Antibody edits at the strand surface of spore coat protein Z

This site poses a problem of mixed chemistry: its strands carry leucine, valine and isoleucine side chains alongside charged and polar ones. A binder has to cover the nonpolar surface without leaving nearby polar groups buried and unpaired. The target is spore coat protein Z from Bacillaceae, and the binder is an antibody Fv. All structures and binding effects here are computed estimates that experiments would have to confirm.

Target sequence: METCKSCACHYFKDAKKGISFLLILDGSNEPLSLGQTERPTELSFVCFKDNCCVTFSYLTAEREVQLVILNCEEIAVVIPLD

Starting design: VH: QVQLVQSGAEVKKPGSSVKVSCKASGGNFGLFVMSWVRQAPGQGLEWMGWILPLDGTANYAQKFQGRVIITADESSNTAYMELNSLKSEDTAVYYCAKAAHRERGFYVIYSPSIFDIWGQGTMVTVSS VL: DIVLTQTPLSLPVSLGDQASISCRSSQSYLYSDGRSTVHWYLQKPGQSPKLLIYKVSNRASGVPDRFSGSGSGTDFTLKISRVEAEDLGVYFCSQQPNLSLLTFGAGTKLELK

Predicted starting complex, target first:
């Protein structure tokens, strides 16, 4: 089975570290929120791996850094931030 | 149920290198984030860096940038820390530690500063 | 450049005493909305550190309820309502504001009088 075929996967193969994004996952109409609020989480790109894993960092409301790893095949929309 | 077992004590000369291993049992090593923390005799804790074994991503404390290499071998469930150009002030107990994580269906969230499992420590002595 | 200042550095107690340990972060401007976090570890003599309290007030698995954490902004406190012999050791607080910066306090040694 061929993996990493989505537009999001292709996008992150060439993404630069430190660029920030909002993401919408498959099956959602809203940007991903990893906190307990409706506010979208701003995710900073860390790395992409050929196993379709994409790693981001973000800050909690308490300003502590966290990491999140996603399968890029589960990302429906990538929204770059300036 | 997750256990981290480190390699044995080492005595090294200044200018040499040391490579400490940390073998995980239990859990899914590919989903861990592993940190290395050292403690000089009678001193506090000093964070050195972390690695994500799944993709090999590592990040280092500025103090150790250029001298430390953190790696992982997913096939053996083992993380490694190599410290180069050893000096007497590098004499310390070196710990590996696993960050807390949560699996949320489509993603895994890590708290890199919350070390929920620690290895037993490896004493590295640097003396002439 | 973050410093976590723990007070006291040494805390002599009798068994059964209440104990209180403070951790102050130098990172005040990054917490202007009053939200912040700290984690606590206990290192018993001859042992590795072990997670005690995470995210200010949450007890790690197996930690007795005589341990409590509180605080906000730059000031955090760990309390032990009744010290037992197994609680002796060095307590460290920690913070990580970014991927390349994780800081521990210098430690507070809880010891018998």
């Amino acid at each position: 089975m061929e993996t990493c075929k989505s537009c999001a996967c292709h996008y992150f193969k060439d993404a630069k570290k430190g660029i920030s994004f909002l993401l919408i996952l498959d099956g959602s109409n809203e940007p991903l929120s990893l906190g307990q609020t409706e506010r979208p989480t701003e995710l900073s790109f860390v790395c992409f791996k050929d196993n379709c894993c994409v790693t981001f960092s973000y800050l909690t409301a308490e300003r502590e850094v966290q990491l999140v790893i996603l399968n890029c095949e589960e990302i429906a929309v990538v929204i770059p931030l300036d | 149920q997750v256990q981290l077992v480190q390699s044995g004590a080492e005595v090294k000369k200044p200018g040499s290198s040391v490579k400490v291993s940390c073998k995980a049992s239990g859990g899914n090593f590919g989903l861990f984030v592993m940190s290395w923390v050292r403690q000089a005799p009678g001193q506090g804790l000093e964070w050195m860096g972390w690695i994500l074994p799944l993709d090999g991503t590592a990040n280092y404390a500025q103090k150790f940038q250029g001298r430390v290499i953190i790696t992982a071998d997913e096939s053996s469930n083992t993380a490694y820390m190599e410290l180069n150009s050893l000096k007497s002030e590098d004499t310390a107990v070196y710990y590996c530690a696993k960050a807390a994580h949560r699996e949320r269906g489509f993603y895994v969230i890590y708290s890199p500063s919350i070390f929920d499992i620690w290895g037993q420590g490896t004493m590295v002595t640097v003396s002439s | 450049d973050i410093v976590l200042t723990q007070t006291p550095l040494s805390l002599p107690v009798s068994l059964g005493d209440q104990a209180s340990i403070s951790c102050r972060s130098s990172q005040s401007y990054l917490y202007s909305d009053g939200r912040s976090t700290v984690h606590w570890y206990l290192q018993k003599p001859g042992q590795s550190p072990k997670l005690l309290i995470y995210k200010v007030s949450n007890r790690a698995s197996g930690v007795p309820d005589r341990f409590s954490g509180s605080g906000s902004g730059t000031d955090f406190t760990l309390k032990i309502s009744r010290v037992e012999a197994e609680d002796l050791g060095v307590y460290f607080c920690s913070q990580q504001p970014n991927l390349s910066l994780l800081t521990f306090g210098a430690g507070t040694k809880l010891e018998l009088k």

Binder residues are labelled HC (heavy chain) or LC (light chain), and unlabelled residues belong to the target. Numbering runs sequentially along each chain and follows no antibody scheme. Each trial is compared with the working design, the best found up to that point.

Trial 1. Tryptophan goes in place of both HC Leu54 and HC Tyr107, and phenylalanine in place of HC Pro112. The leucine touches Cys53 and Ile69; the tyrosine lies against Leu25, Leu32, Leu34, Val68 and Leu70; the proline meets Gln66 and Leu67. Given these edits, the binder will likely bind far worse, and they are dropped. No reliable bound arrangement emerges. Crowding is plausible, since every replacement is larger, but no single edit can be blamed.

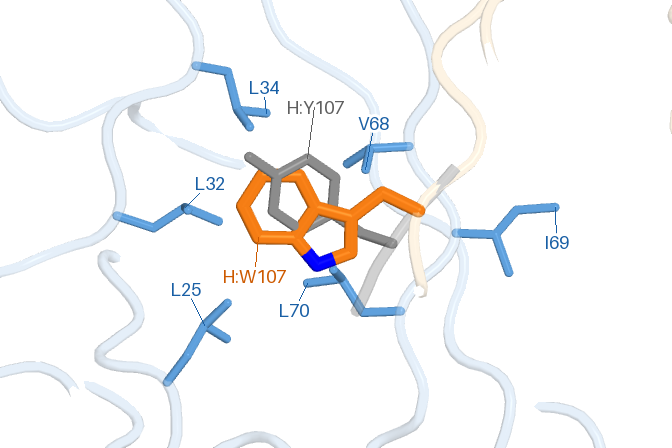
Tryptophan (new side chain, orange) in place of HC Tyr107 (old, gray), with target residues including Leu25, Leu32, Leu34 and Leu70 in blue. The close-ups each come from a single predicted structure, whose polar contacts are dashed; a bond that most other predictions lack is treated as absent in the text.

Trial 2. Aspartate goes in place of HC Leu52, which contacts Ile69, and arginine in place of HC Ile109, which only grazes Leu34, Tyr58 and Gln66 through Val68. With this pair, the binder is predicted to hold the target less firmly, so neither is kept. The aspartate meets Cys47 and hydrogen-bonds to Thr55 but leaves Ile69, while the arginine bonds to Tyr58 and the Leu34 backbone. These bonds may not repay the cost of stripping water from charged groups near nonpolar surface.

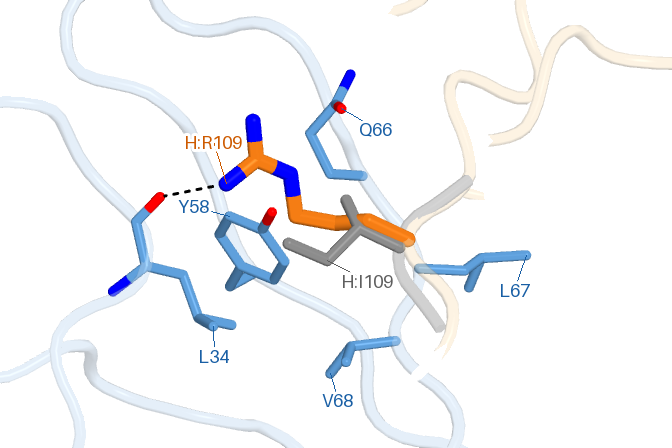
Arginine in place of HC Ile109, with Leu34, Tyr58, Gln66, Leu67 and Val68.

Trial 3. Methionine goes in place of LC Gln96, which brushes Arg63, Glu64 and Val65. Predicted engagement of the target intensifies, and this variant becomes the working design. The methionine rests against Val65, and its backbone hydrogen-bonds to Glu64 and the Val65 backbone. A nonpolar side chain probably suits the neighbouring valine better than an amide does.

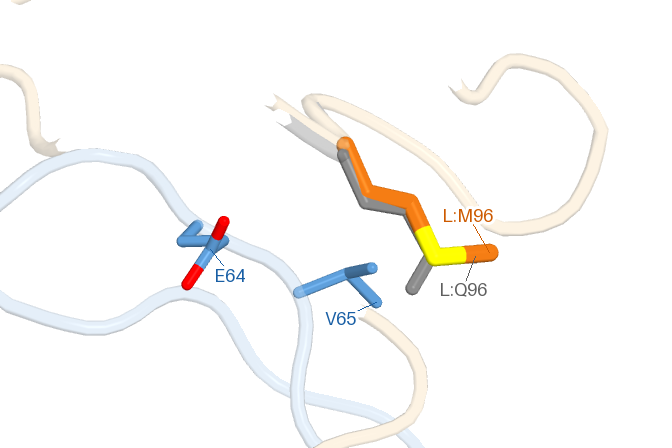
Methionine in place of LC Gln96, with Glu64 and Val65.

Trial 4. Arginine goes in place of HC Phe106, which touches Glu74, and threonine in place of HC Val108, which pairs backbone to backbone with Ile69. When these edits are made, predicted binding goes up, and both are carried forward. The arginine lies along Leu25, hydrogen-bonds to the Asp26 backbone and forms a salt bridge with Glu74; the threonine keeps the Ile69 pairing. A long side chain with a polar tip plausibly suits this mixed surface, although neither edit is isolated.

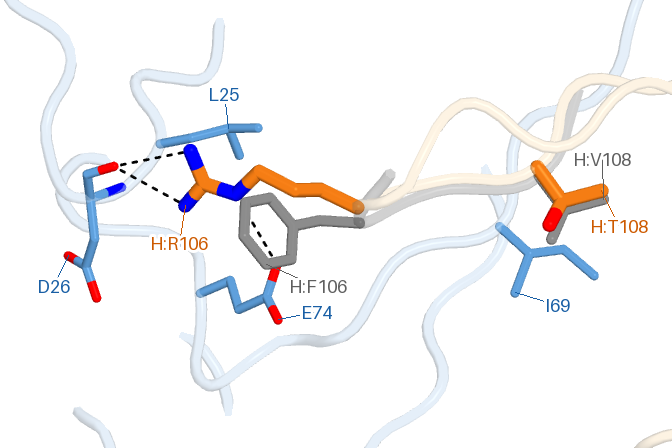
Arginine in place of HC Phe106 and threonine in place of HC Val108, with Leu25, Asp26, Ile69 and Glu74.

Trial 5. Glutamate goes in place of HC Arg102, which skims Gln66, and phenylalanine in place of HC Tyr110, which covers Leu67 and Ile69 and pairs with the Leu67 backbone. So edited, the binder will likely bind about as well, and the working design stands. The glutamate makes no lasting contact, while the phenylalanine reproduces the tyrosine's contacts, suggesting that the hydroxyl is dispensable.

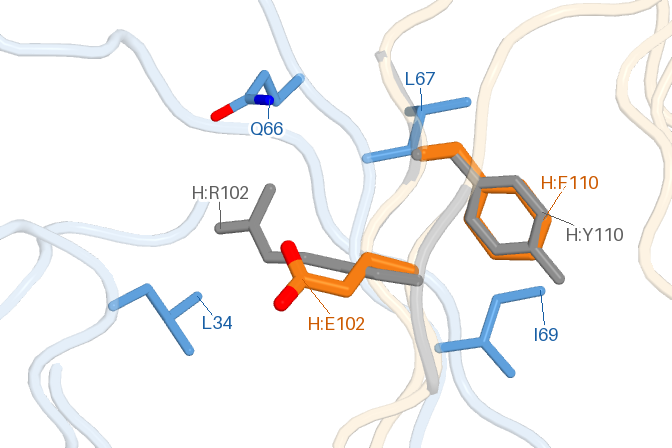
Glutamate in place of HC Arg102 and phenylalanine in place of HC Tyr110, with Gln66, Leu67 and Ile69.

Trial 6. Arginine goes in place of HC Gly30, which has no consistent target contact. With it, the modelled binder holds the target about as firmly, and the edit is not retained. The arginine only just reaches Asn51, and LC Tyr29 gains contact with Arg63. HC position 30 seems too peripheral to contribute much.

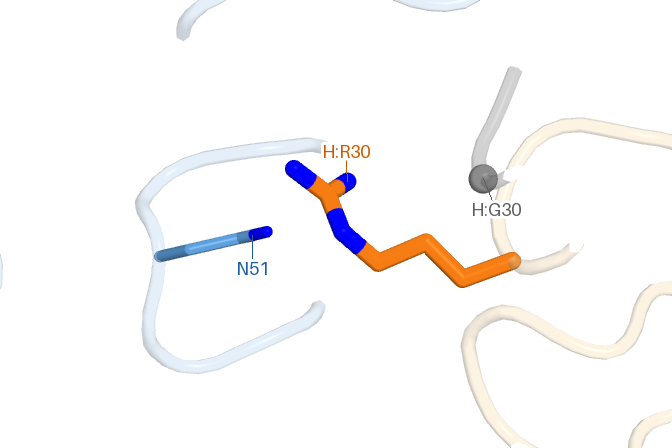
Arginine in place of HC Gly30, with Asn51.

Trial 7. Asparagine goes in place of HC Tyr107, which sits among the leucines and Val68, and valine in place of the loosely engaged HC Ile109. Computed engagement wanes, and the pair is discarded. The valine meets Val68, but the asparagine retains only Leu70, and HC Arg106 loses Leu25 and Asp26. A small polar side chain probably leaves this hydrophobic patch poorly covered, though the valine may share responsibility.

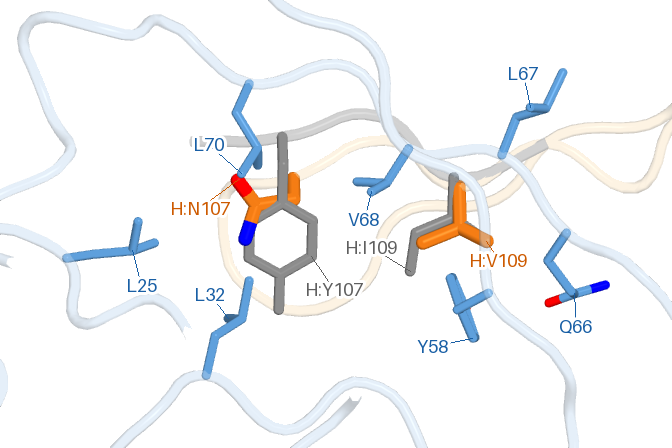
Asparagine in place of HC Tyr107 and valine in place of HC Ile109, with Leu25, Leu32, Val68 and Leu70.

Trial 8. Proline goes in place of HC Leu52, now against Thr55 and Ile69; isoleucine in place of HC Tyr107, in the leucine patch; and histidine in place of LC Leu30, which grazes Arg63. Predicted binding goes down sharply, and none is kept. The isoleucine reaches Leu34, Val68 and Leu70 but misses Leu25 and Leu32. The proline merely brushes Cys47, and the histidine stays marginal at Arg63. Reduced nonpolar coverage and a reshaped loop around the proline could both contribute.

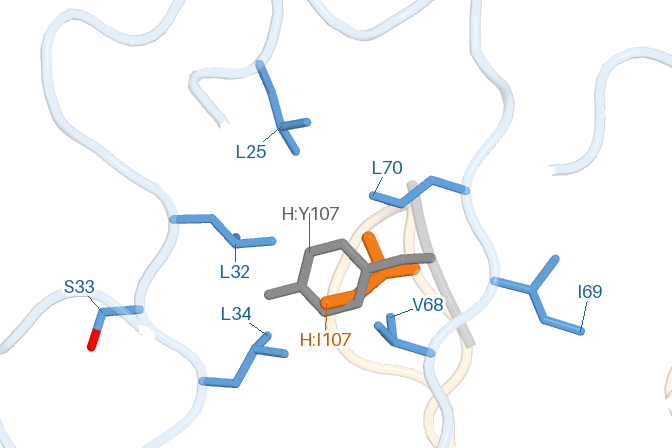
Isoleucine in place of HC Tyr107, with Leu25, Leu32, Leu34, Val68 and Leu70.

Trial 9. Glutamate goes in place of HC Leu54, which touches Cys53 and Ile69 and bonds through its backbone to Lys49. Tryptophan goes in place of HC Pro112, beside Gln66 and Leu67, and phenylalanine in place of LC Tyr31, beside Arg63. This binder will likely bind far worse, and the edits are abandoned. Its placement is too uncertain to assign contacts. As in trial 1, HC positions 54 and 112 change together, so either a poor nonpolar fit or loss of the compact, rigid proline may be responsible.

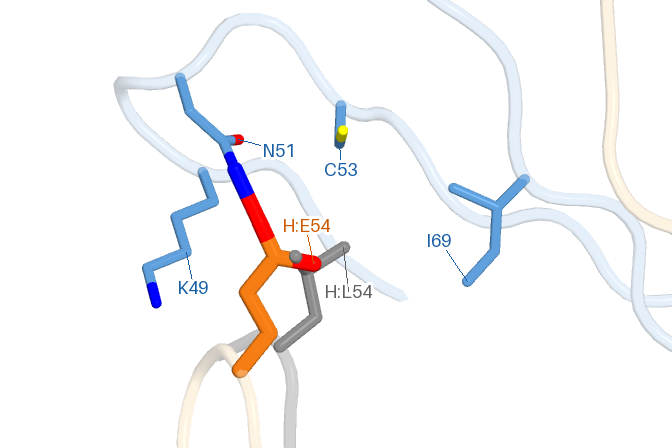
Glutamate in place of HC Leu54, with Lys49, Asn51, Cys53 and Ile69.

Trial 10. Glutamate goes in place of HC Asp55, which touches Cys47 and Lys49, and leucine in place of LC Met96, at Glu64 and Val65. With both, the binder is expected to hold the target about as firmly, so the working design is unchanged. The glutamate keeps only Cys47. The leucine preserves the backbone bonds and lies against Glu64 and Val65, suggesting that either nonpolar side chain serves here.

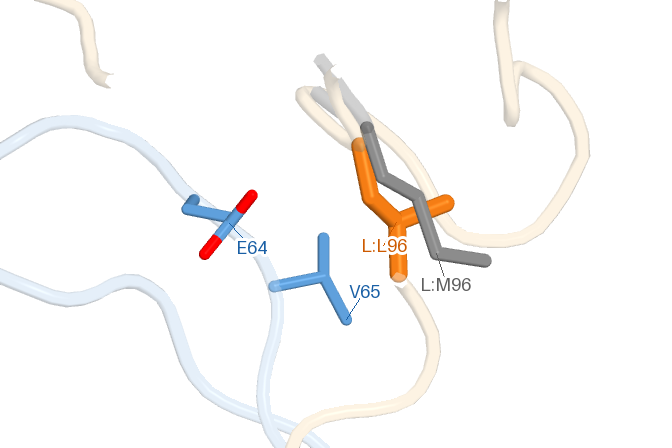
Leucine in place of LC Met96, with Glu64 and Val65.

Trial 11. Histidine goes in place of HC Tyr110, which spans Leu67 and Ile69. Predicted engagement persists essentially unchanged, and the tyrosine stays. The histidine keeps Ile69 and the backbone bond to Leu67 but loses side-chain contact with that leucine. HC Ile109 settles against Gln66 and Val68, perhaps compensating. The backbone pairing may matter more than which ring is present.

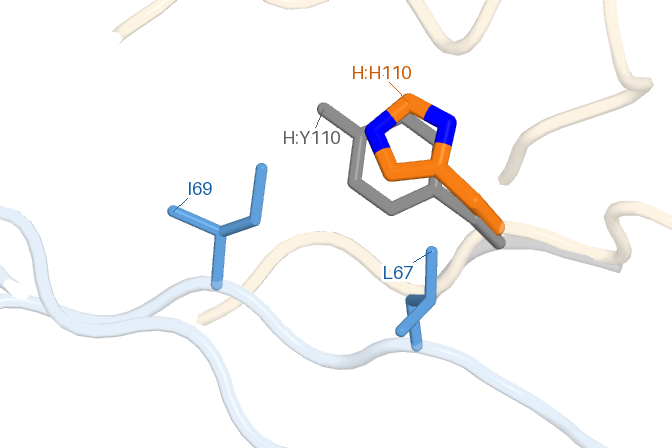
Histidine in place of HC Tyr110, with Leu67 and Ile69.

Trial 12. Methionine goes in place of HC Thr108, the backbone partner of Ile69; histidine in place of LC Thr37, against Glu62 and Glu64; and valine in place of LC Leu99, against Ser57, Val65 and Leu67. Computed binding falls steeply, and all are set aside. The methionine and histidine retain their predecessors' contacts, but the valine scarcely reaches Val65. LC His39 no longer rests against Glu64, and LC Met96 loses its backbone bonds. A shortened side chain or a crowding histidine could be loosening the light chain's fit.

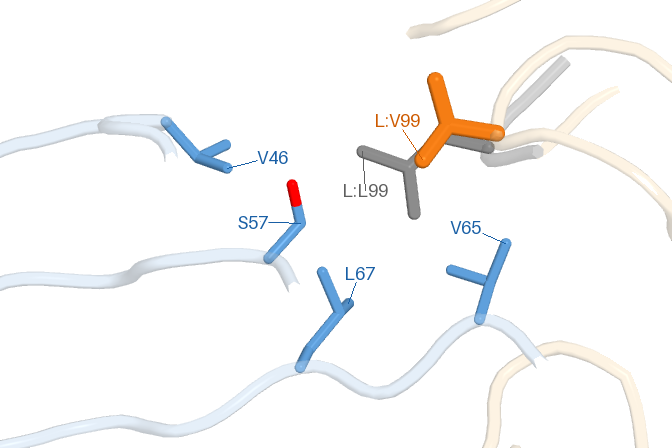
Valine in place of LC Leu99, with Val46, Ser57, Val65 and Leu67.

Trial 13. Valine returns in place of HC Thr108, opposite Ile69, and proline goes in place of LC Arg35, which hydrogen-bonds to the Ala61 backbone. Given this pair, the binder will likely bind no differently, and it is not adopted. The Ile69 pairing survives, so the threonine hydroxyl appears unnecessary. The proline only skims Glu62 and Arg63, but new backbone bonds, from LC Ser36 to Glu62 and LC Asp33 to Arg63, may offset the lost Ala61 bond.

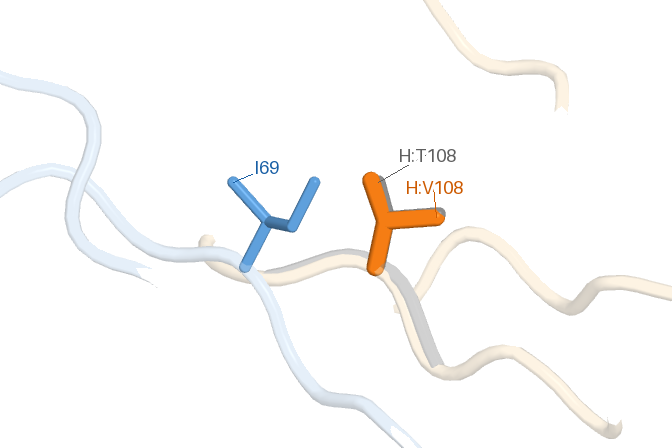
Valine in place of HC Thr108, with Ile69.

Trial 14. Glutamine goes in place of HC Leu54, at Cys53 and Ile69; methionine in place of HC Thr57, which lightly touches Val46 and Cys47; and tyrosine in place of HC Thr108, paired with Ile69. The modelled binder holds the target less firmly, and the edits are dropped. The methionine meets Cys47 and the tyrosine keeps the pairing. The glutamine retains a backbone bond to Lys49 but leaves both Cys53 and Ile69. Lost nonpolar contact is a plausible cause, though not an isolated one.

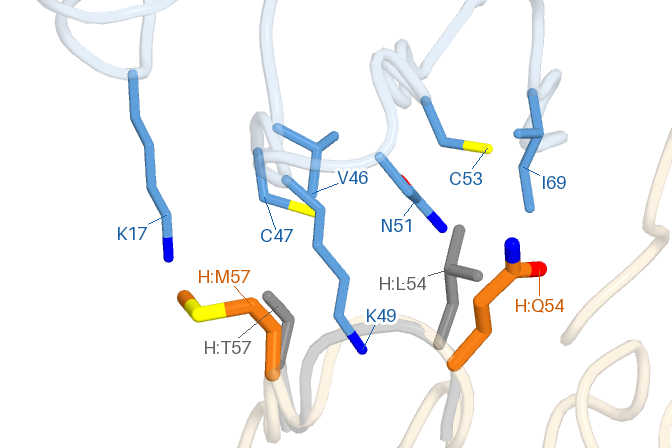
Glutamine in place of HC Leu54 and methionine in place of HC Thr57, with Cys47, Lys49, Cys53 and Ile69.

Trial 15. Glutamine goes in place of HC Arg106, which contacts Leu25, the Asp26 backbone and Glu74. Predicted engagement stays about level, and the arginine remains. The glutamine keeps Leu25 and the Asp26 hydrogen bond without the Glu74 salt bridge. Reach and hydrogen bonding therefore seem more important here than positive charge.

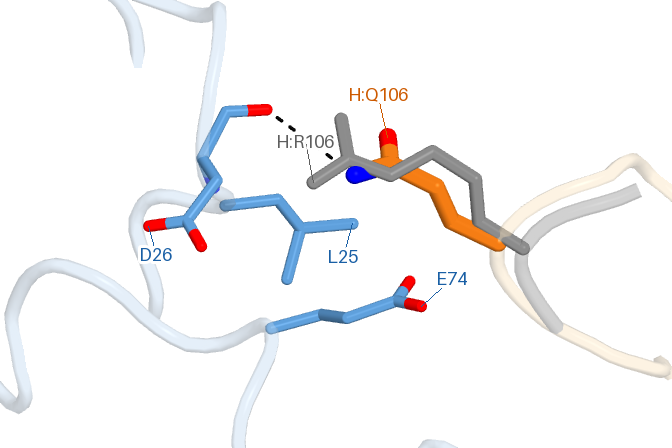
Glutamine in place of HC Arg106, with Leu25, Asp26 and Glu74.

Trial 16. Isoleucine goes in place of HC Leu54, which contacts Lys49, Cys53 and Ile69; phenylalanine in place of HC Tyr110, over Leu67 and Ile69; and proline in place of LC Arg35, bonded to Ala61. Predicted binding goes up, and all enter the working design. The isoleucine touches only Cys53, the phenylalanine keeps the tyrosine's contacts, and the proline grazes Glu62 and Arg63. LC Ser36 pairs with the Glu62 backbone, while LC Met96 loses its backbone bonds. These contacts do not explain the gain. The phenylalanine and proline each appeared in an earlier neutral trial, but the isoleucine is never tested alone, so credit stays with the combination.

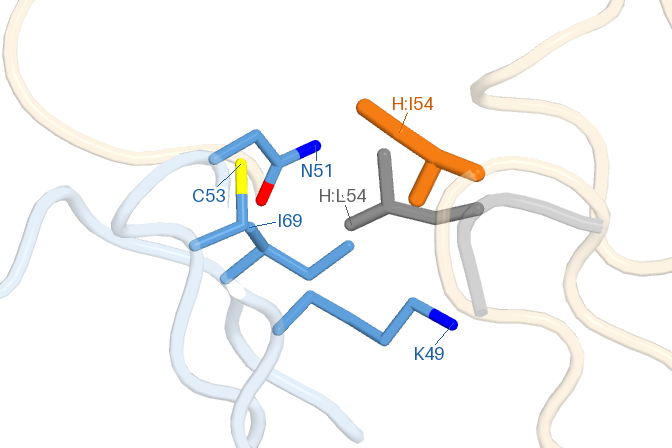
Isoleucine in place of HC Leu54, with Lys49, Asn51, Cys53 and Ile69.

Trial 17. Glycine goes in place of LC Asp33, which brushes Arg63, and threonine in place of LC Ser36, the backbone partner of Glu62. With these edits, the binder will likely bind about as well, and the working design stands. The threonine keeps the pairing, the glycine backbone and LC Ser32 bond to Arg63, and LC Met96 regains its backbone bonds. The added bonds may simply replace bonds to water.

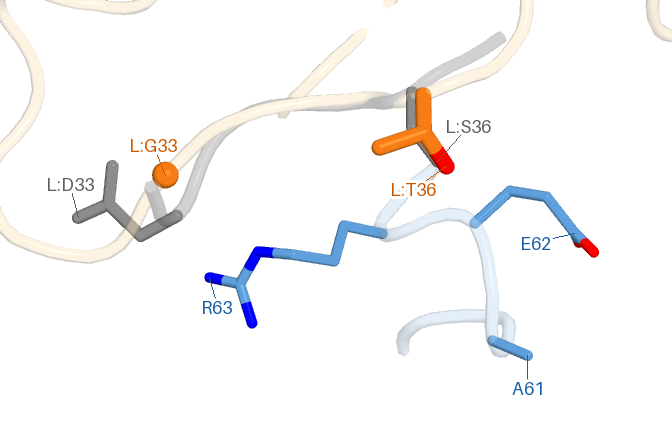
Glycine in place of LC Asp33 and threonine in place of LC Ser36, with Ala61, Glu62 and Arg63.

The best design overall comes from trial 16. It carries HC Ile54, HC Arg106, HC Thr108, HC Phe110, LC Pro35 and LC Met96, has a confidently modelled interface, and is predicted to bind far better than the start.

Final design: VH: QVQLVQSGAEVKKPGSSVKVSCKASGGNFGLFVMSWVRQAPGQGLEWMGWILPIDGTANYAQKFQGRVIITADESSNTAYMELNSLKSEDTAVYYCAKAAHRERGRYTIFSPSIFDIWGQGTMVTVSS VL: DIVLTQTPLSLPVSLGDQASISCRSSQSYLYSDGPSTVHWYLQKPGQSPKLLIYKVSNRASGVPDRFSGSGSGTDFTLKISRVEAEDLGVYFCSQMPNLSLLTFGAGTKLELK

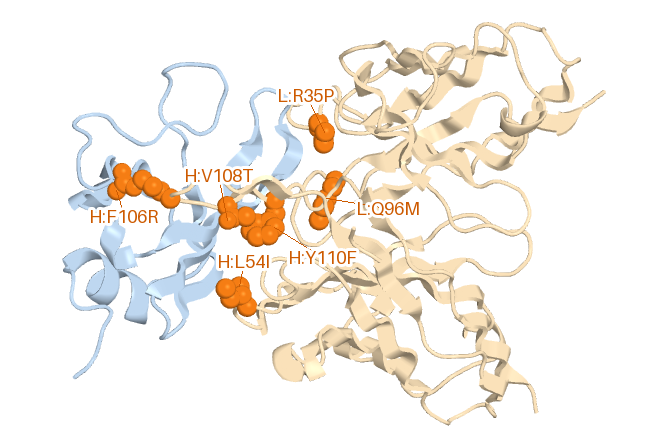
The final complex, with the target pale blue, the binder pale orange and side chains that differ from the start as orange spheres.

The predictions favor a binder that pairs its backbone with the target's strand and covers the nonpolar side chains around it. HC positions 108 and 110 supply the pairing with Ile69 and Leu67; threonine or valine serves at the first, and several rings at the second. HC Tyr107 covers the leucine patch, flanked by a long hydrogen-bonding side chain at HC position 106. Nonpolar residues are favored at HC positions 52 and 54, facing Ile69 and Cys53, and at LC positions 96 and 99, facing Val65 and Leu67. HC Trp50 and HC Pro112 also cover Leu67, while HC Ser111 bonds to Gln66, and HC Ser113 and LC His39 to Glu64.

The predictions disfavor replacing HC Tyr107, introducing polar or charged side chains at HC positions 52 and 54, putting large aromatics in place of HC Pro112, and shortening LC Leu99, although each warning rests on combined edits. Extra hydrogen bonds or charges alone are no dependable route to stronger predicted binding.